# A minibinder against a Chloroflexota pyridoxamine 5'-phosphate oxidase domain

The surface covered by this binder ran from a helix rich in acidic residues, across several strands, to a short loop that led into a lysine-bearing helix. It belonged to a pyridoxamine 5'-phosphate oxidase N-terminal domain-containing protein from Chloroflexota, of which the sequence below may be just one domain.

Target: MQLDKIEEIVALNNSAVFTTFRRNGAVQMSIVTVGVLNNGVAFTISPGSAKLSNLRRNPRCSLMVSQSDWRDYAVLEGNAQILSPDTTSIEELRLTLREVYRAGSGKEHPDWEEFDQAVKEDRRSAIIVVPEHIYYGNAG

Starting minibinder, 78 residues: MLSFEEALRRLKRSIRLFPGPKPMSEEEMEEILRKAFEAYERGERLSDEDLDKLEALVDSPYGGFVPLEVLEFARKNR

Predicted starting complex, target first:
Amino acid sequence: MQLDKIEEIVALNNSAVFTTFRRNGAVQMSIVTVGVLNNGVAFTISPGSAKLSNLRRNPRCSLMVSQSDWRDYAVLEGNAQILSPDTTSIEELRLTLREVYRAGSGKEHPDWEEFDQAVKEDRRSAIIVVPEHIYYGNAG
Amino acid sequence: MLSFEEALRRLKRSIRLFPGPKPMSEEEMEEILRKAFEAYERGERLSDEDLDKLEALVDSPYGGFVPLEVLEFARKNR
């Protein structure tokens, strides 16, 4: 799956609409900060979020990235890979969470030691949305 | 369960360390966190408006610091 156009959009606006499915089948939406990583689009989440609970039950999800004026956009449909403290070694998760930050911001964090301590204490997870289908739209 | 002071500290740290879209101002996020803890401690109902704000916080990147007990109490008394 080619992610070049996604990466171009994300470089201009790394906020994305992320959707998961509630137990009753309704869509749950939230805004996440994303970066292109490996073969997907990644972000981090805290353990108490509704989206993490939904993904553990059903990894099916969608993600819309768009320019800030909403003119050009892409929608990724696929499944989430979840890297959590429960399932991923401490060292692998630490490195992955740093890579998600780099992918989303395009920068090194000014204090990686503080970053690592916070993500560990807060038990943050990494989510990588692996697309099965991508489609594009524009308002023009 | 996290205390209010510790939850607030982690919320502020998260906003600083993980910049991203906020569902409301930082001051509003801090205030709804405080109201949710106070309601839990006092056994009181949040207003419908405040419950909506709490749900928005919980669904945001910054919502992981609301203890489950506080959140479930707020939802039960809606």

At the outset, the binder's first helix faced the target's E114, A118, E121 and D122. In the loop that followed, the binder's F18 lay against the target's F115, V119 and R124, while D59, in its third helix, reached the target's K51.

All the structures and effects described here were predicted by computation, and none was tested in the laboratory. Each mutant was built from, and compared with, the best design up to that point, called the parent.

## P21I

The predicted effect of P21I on binding was strongly favorable. This loop proline had rested against the target's I31, whereas isoleucine only grazed S15 and I31, so local packing did not explain the gain. Elsewhere, the binder's L17 gained a backbone hydrogen bond to the target's H109, P19 settled against Y101, and D59 formed a salt bridge with K51, although R9 lost its bridge to E121. Removing proline's backbone constraint may have let the loop sit better. The mutant became the parent.

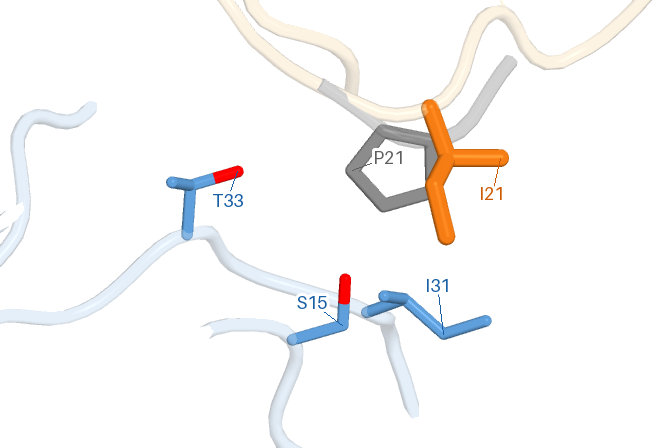
P21I near the target's S15, I31 and T33, with the old side chain in gray, the new one in orange and target residues in blue. Here and below, any dashes link polar atoms that lie close in one sampled model; the text goes by what most predictions agree on, which may be fewer bonds.

## R9K/V58P

The R9K/V58P variant was expected to bind less tightly than the parent. Neither residue at position 9, in the first helix, held a steady contact. In the third helix, V58 had lain against the target's G48 and S49, but proline kept only G48, and the binder's R10 lost a salt bridge to D122. Proline lacks the amide hydrogen used in helical bonding, making it the likelier culprit, though it was not tried alone. The pair was dropped.

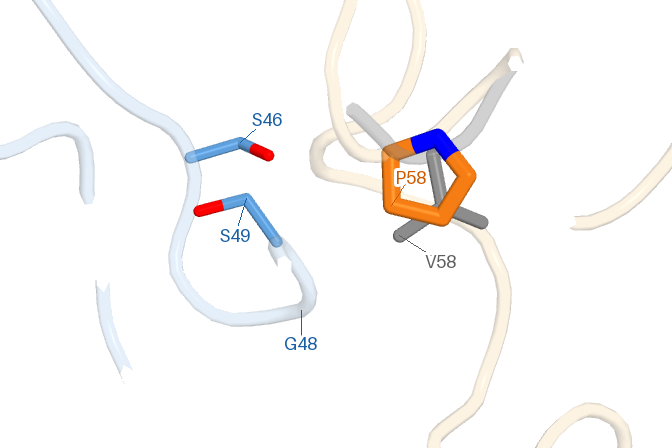
V58P beside the target's S46, G48 and S49.

## V58N

V58N was classed as preserving predicted affinity. Asparagine exchanged valine's packing for a hydrogen bond to the backbone of the target's G48, a glycine whose main chain was easy to reach. The binder's G63 and F65 gained contacts with S46 and D122, respectively, while L71 and R75 lost theirs with G48. These changes apparently balanced, and the parent kept valine.

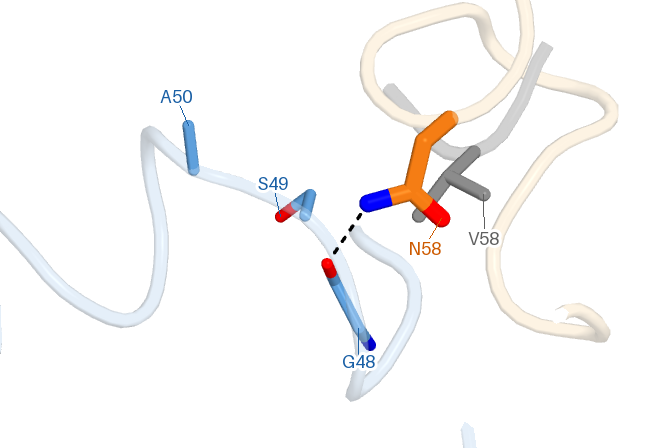
V58N beside the target's G48, S49 and A50.

## L17S/Y62L

For L17S/Y62L, the binding prediction was unfavorable. At the end of the first helix, L17 had packed against the target's E114 and bonded through its backbone to H109. Serine merely brushed that region. In a binder loop, Y62 had no steady partner, and its replacement just reached the target's R124. The R10 bridge to D122 also disappeared. Lost leucine bulk was a plausible but unisolated cause, and neither substitution was kept.

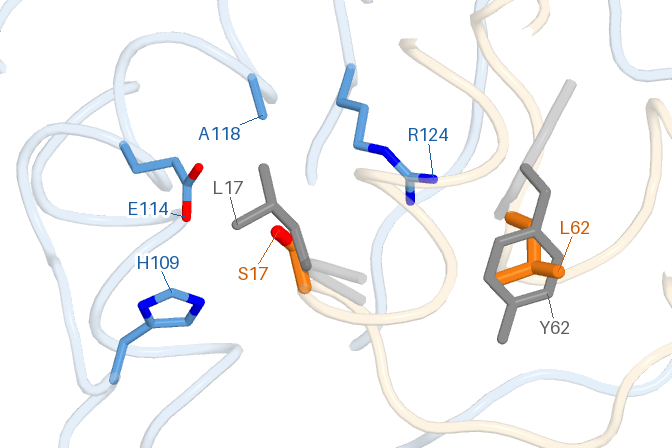
L17S/Y62L with the target's H109, E114, A118 and R124.

## D59E

The D59E variant was predicted to bind far more tightly than the parent. Aspartate already made hydrogen bonds to the target's Q28 and the A50 backbone, and held K51 through both a backbone hydrogen bond and a salt bridge. Glutamate retained all of these and added packing against S49 and A50. Its extra methylene probably filled space while leaving the negative charge within reach of the lysine. P21I/D59E became the parent.

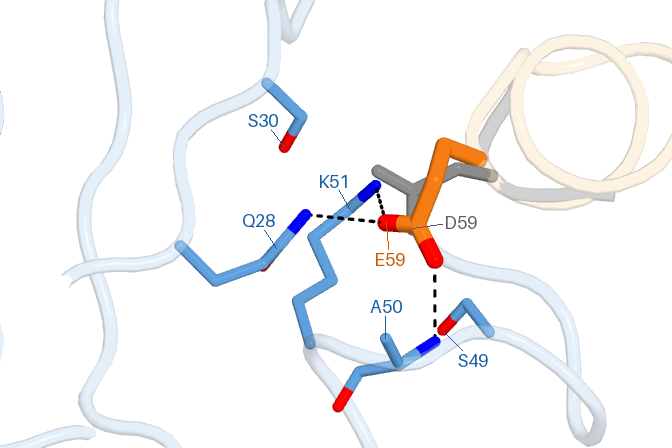
D59E among the target's Q28, S30, S49, A50 and K51.

## R10L/F18N

R10L/F18N sharply lowered predicted affinity. The binder's R10, in the first helix, had engaged the target's E121 through packing, a salt bridge and a hydrogen bond to its backbone. F18 had covered F115, A118, V119 and R124. The mutant could not be placed reliably on the target, so its contacts were unknown. A small polar amide seemed a poor substitute for a ring on that largely nonpolar patch, but either change might have contributed. Both were discarded.

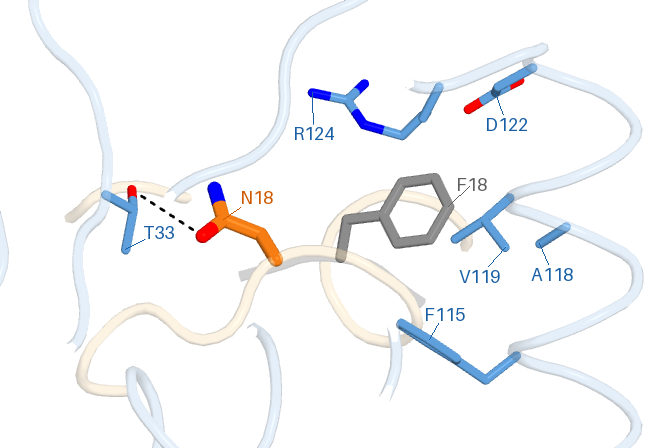
F18N with the target's T33, F115, A118, V119, D122 and R124.

## R13G/L71T

The computed effect of R13G/L71T on binding was strongly unfavorable. R13, in the first helix, had lain across the target's A118 and formed salt bridges with E121 and D122. L71, in the fourth, had rested on G48. Again, no trustworthy bound arrangement emerged. Glycine removed the charged side chain and tends to destabilize helices, while threonine reduced nonpolar bulk, but their shares could not be separated. The parent stood.

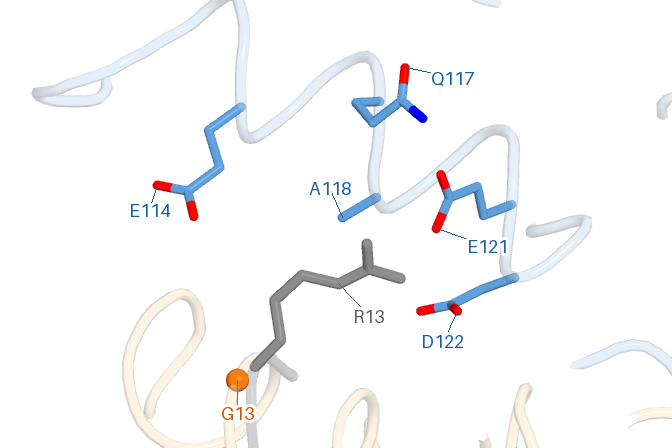
R13G, with the variant laid onto the parent's pose, near the target's E114, A118, E121 and D122.

## R10E

The R10E variant was expected to bind about as well as the parent. Arginine's bonds to the target's E121 gave way to a close approach between like charges, while the binder's F65 gained packing against E121 and D122. The tolerated reversal suggested that R10 was dispensable, and pointed toward F18N as the main problem in R10L/F18N. R10E was not adopted.

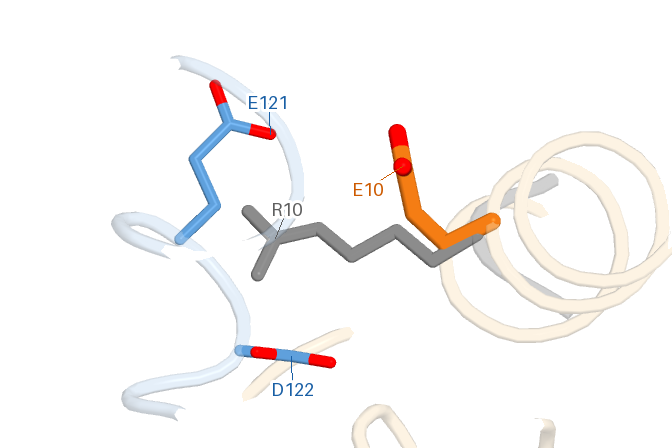
R10E near the target's E121 and D122.

## R16K/F18Q

R16K/F18Q was rated as affinity-lowering in the prediction. Lysine at position 16, in the first helix, preserved the salt bridge to the target's E114. Glutamine at position 18 kept only R124, giving up F115, A118 and V119. The binder's L17 also lost its bond to H109, although F65 gained contact with D122. The uncovered nonpolar patch was the more likely cause, and the pair was rejected.

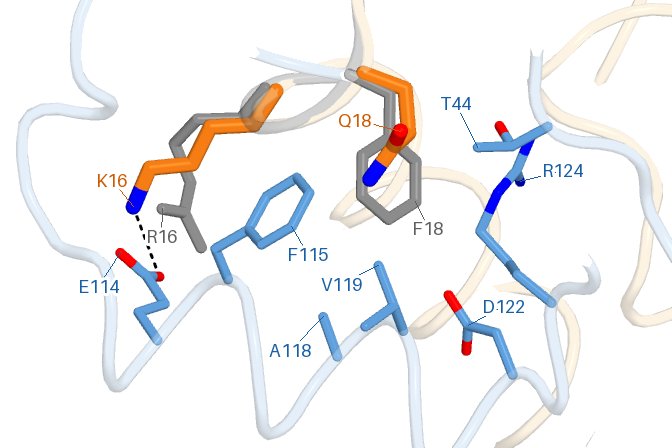
R16K/F18Q with the target's E114, F115, A118, V119 and R124.

## F65A/L71I

The binding prediction for F65A/L71I was favorable. At loop position 65, phenylalanine and alanine alike made only glancing contact with the target's D122. At position 71, isoleucine lost leucine's packing on G48. The contacts therefore did not explain the improvement, and neither substitution could be credited alone. Both were carried forward, making P21I/D59E/F65A/L71I the parent.

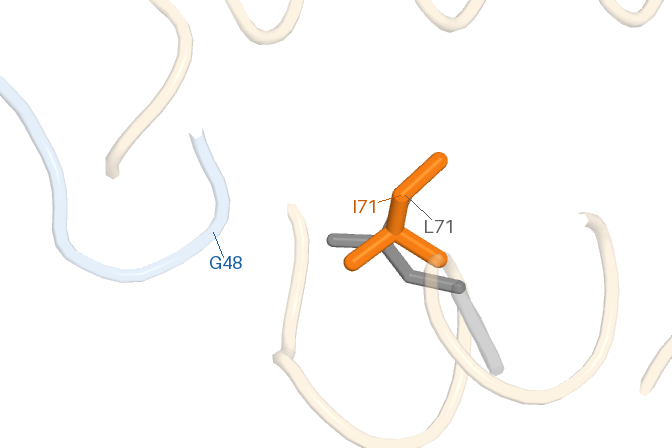
L71I near the target's G48.

## R75M

The R75M variant was modelled as binding about as tightly as the parent. From the fourth helix, arginine had donated a hydrogen bond to the backbone of the target's G48. Methionine could not, and found no steady partner. The binder's I71 replaced V58 against G48, while E55 gained a salt bridge to the target's R22 and G64 a backbone bond to S46. The arginine seemed replaceable, but the parent was retained.

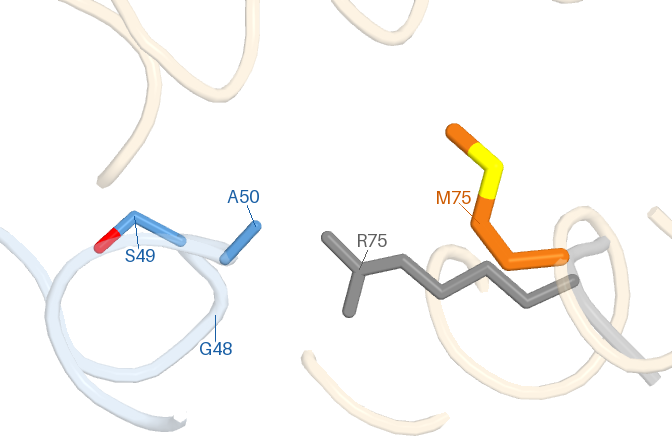
R75M near the target's G48, S49 and A50.

## F18L

F18L counted as affinity-preserving in the prediction. Leucine kept contact with the target's F115 and R124 but not A118 or V119, and the binder's R13 regained a salt bridge to D122. An aromatic ring was apparently unnecessary if a sizeable nonpolar side chain remained. With no gain, phenylalanine stayed.

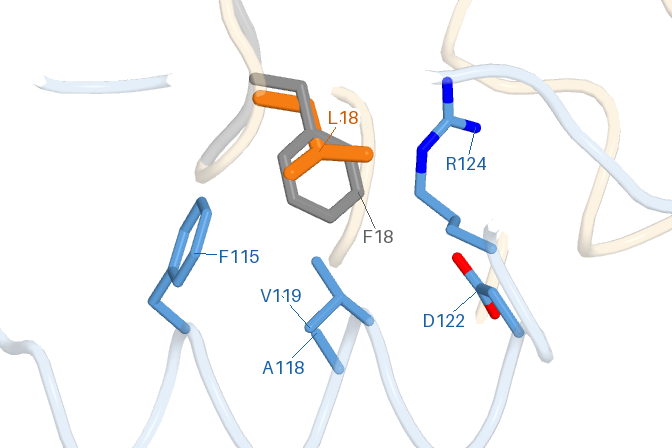
F18L against the target's F115, A118, V119, D122 and R124.

## E59K

For E59K, the computed effect on binding was strongly unfavorable. Lysine lost glutamate's hold on the target's S49, A50 and K51 and only skimmed G48 and S49. The whole binder shifted, losing the contacts of L17 with H109, P19 with Y101, and V58 with G48. New bonds from the binder's R13 to D122, and from S14 to D122 and R124, did not compensate. Replacing attraction to K51 with repulsion probably dislodged an anchor. Glutamate was kept.

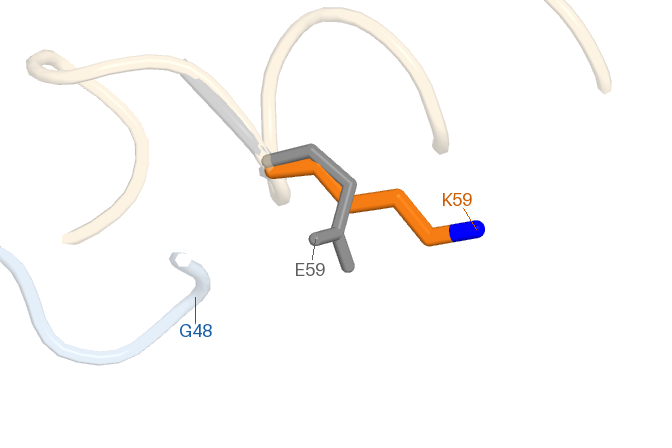
E59K near the target's G48, with the old binder laid onto the new pose.

## R13N/I71V

The R13N/I71V variant was predicted to bind more weakly than the parent. Short, neutral asparagine gave up arginine's packing on the target's A118 and its salt bridge to E121, scarcely reaching E114 instead. Valine at position 71 grazed G48, and the binder's V58 lost S49. Since I71 had held no steady contact, position 13 was the likelier source of the decline. Neither change was kept.

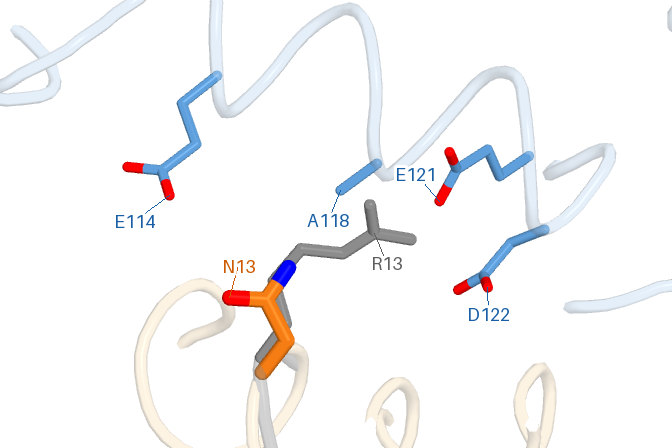
R13N near the target's E114, A118, E121 and D122.

## R75Q

R75Q was scored as leaving predicted affinity essentially unchanged. Although glutamine can donate hydrogen bonds, it did not reproduce arginine's bond to the target's G48. As with methionine, the binder's I71 took over from V58 against that glycine, again suggesting interchangeable contacts there. The parent remained.

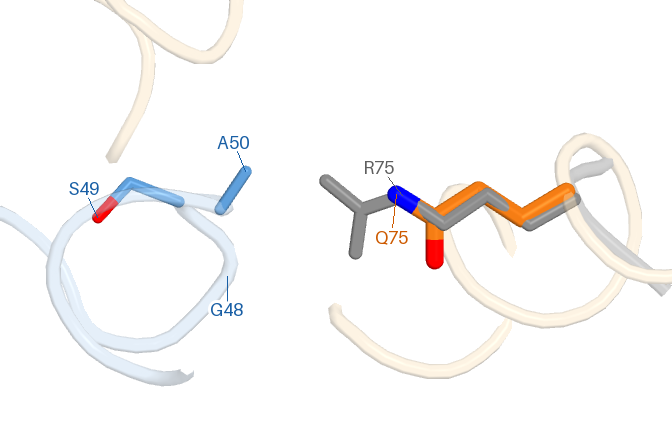
R75Q near the target's G48, S49 and A50.

## P19E/P61D

P19E/P61D had no appreciable predicted effect on binding. Both positions lay in binder loops. Glutamate traded proline's packing on the target's Y101 for a salt bridge with K107. Aspartate preserved the backbone bond to R124 and added a hydrogen bond to T33. The binder's I71 gained G48, while F18 lost A118 and V58 lost S49. New polar bonds, which must compete with water, seemed only to offset the lost packing, and the pair was not adopted.

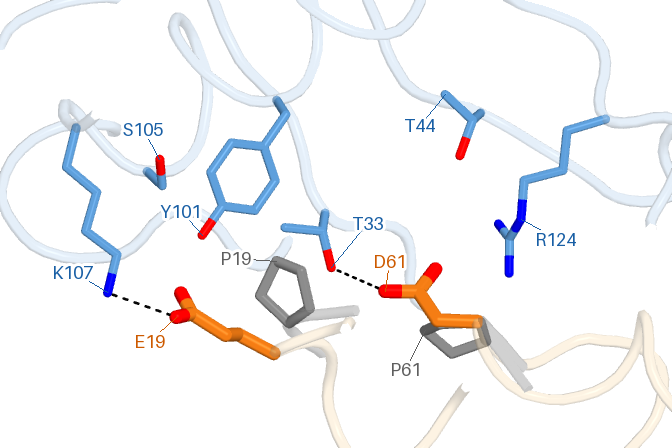
P19E/P61D with the target's T33, Y101, K107 and R124.

## R13Q/A65L

The R13Q/A65L variant was expected to bind less well than the parent. Glutamine hydrogen-bonded to the target's E114 but abandoned A118 and E121. Leucine, like alanine, made little contact with D122, and a new bridge from the binder's R10 to D122 did not rescue the mutant. The result fitted a preference for a long, positive side chain at position 13, although added bulk at 65 might also have mattered. The pair was set aside.

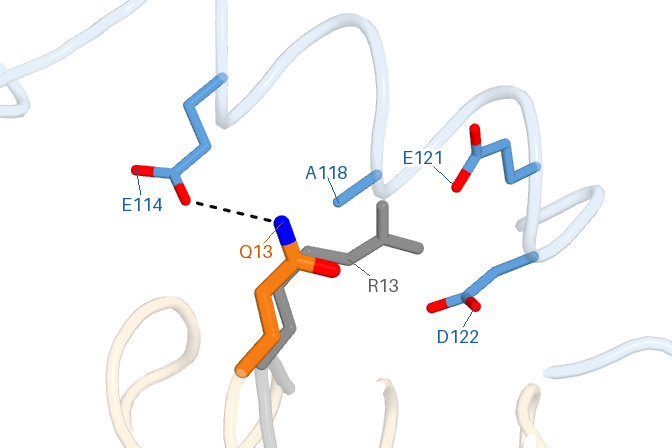
R13Q near the target's E114, A118, E121 and D122.

## F18T

F18T lowered predicted affinity. Threonine held none of the ring's contacts with the target's F115, A118, V119 and R124, and the binder's L17 lost its bond to H109. Gains between R13 and D122, and between G64 and S46, were insufficient. As a lone substitution, F18T supported the inference that position 18 needed nonpolar bulk. It was not kept.

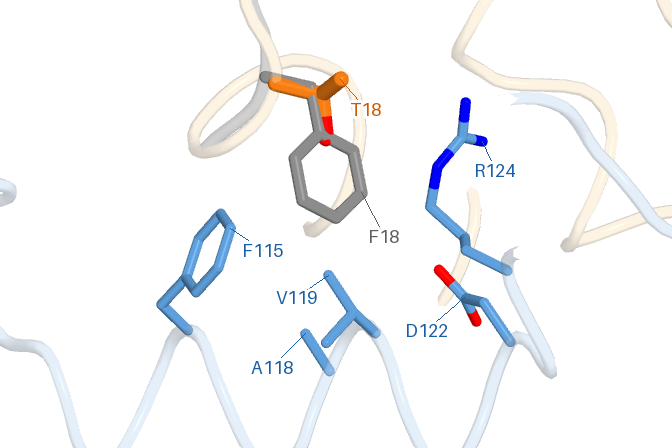
F18T near the target's F115, A118, V119, D122 and R124.

## The resulting design

The best design was P21I/D59E/F65A/L71I. Its interface was modelled with confidence, and it was predicted to bind far better than the starting minibinder.

Final sequence: MLSFEEALRRLKRSIRLFPGIKPMSEEEMEEILRKAFEAYERGERLSDEDLDKLEALVESPYGGAVPLEVIEFARKNR

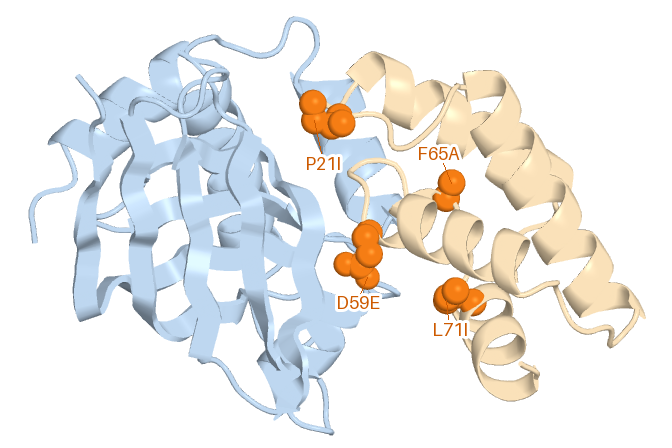
The final complex, with the target in pale blue, the binder in pale orange and side chains that differ from the start as orange spheres.

## What the target wanted from a binder

The predictions most clearly favored an acidic residue at binder position 59, ideally glutamate, to pair with the target's K51 and pack on S49 and A50. They also favored a large nonpolar residue at 18, phenylalanine or leucine, against F115 and R124. Isoleucine was much preferred to proline at 21, perhaps through its effect on the loop.

On evidence from double mutants only, the predictions favored arginine at 13, facing the target's A118 and E121, leucine at 17 beside E114, and A65 together with I71. Position 16 bridged to E114 with either arginine or lysine. Positions 10 and 75 tolerated losing their arginines, and 58 accepted asparagine.

The choices to avoid, by these predictions, were a positive charge at 59, polar residues at 18 and, less certainly, neutral residues at 13, serine at 17 and proline at 58.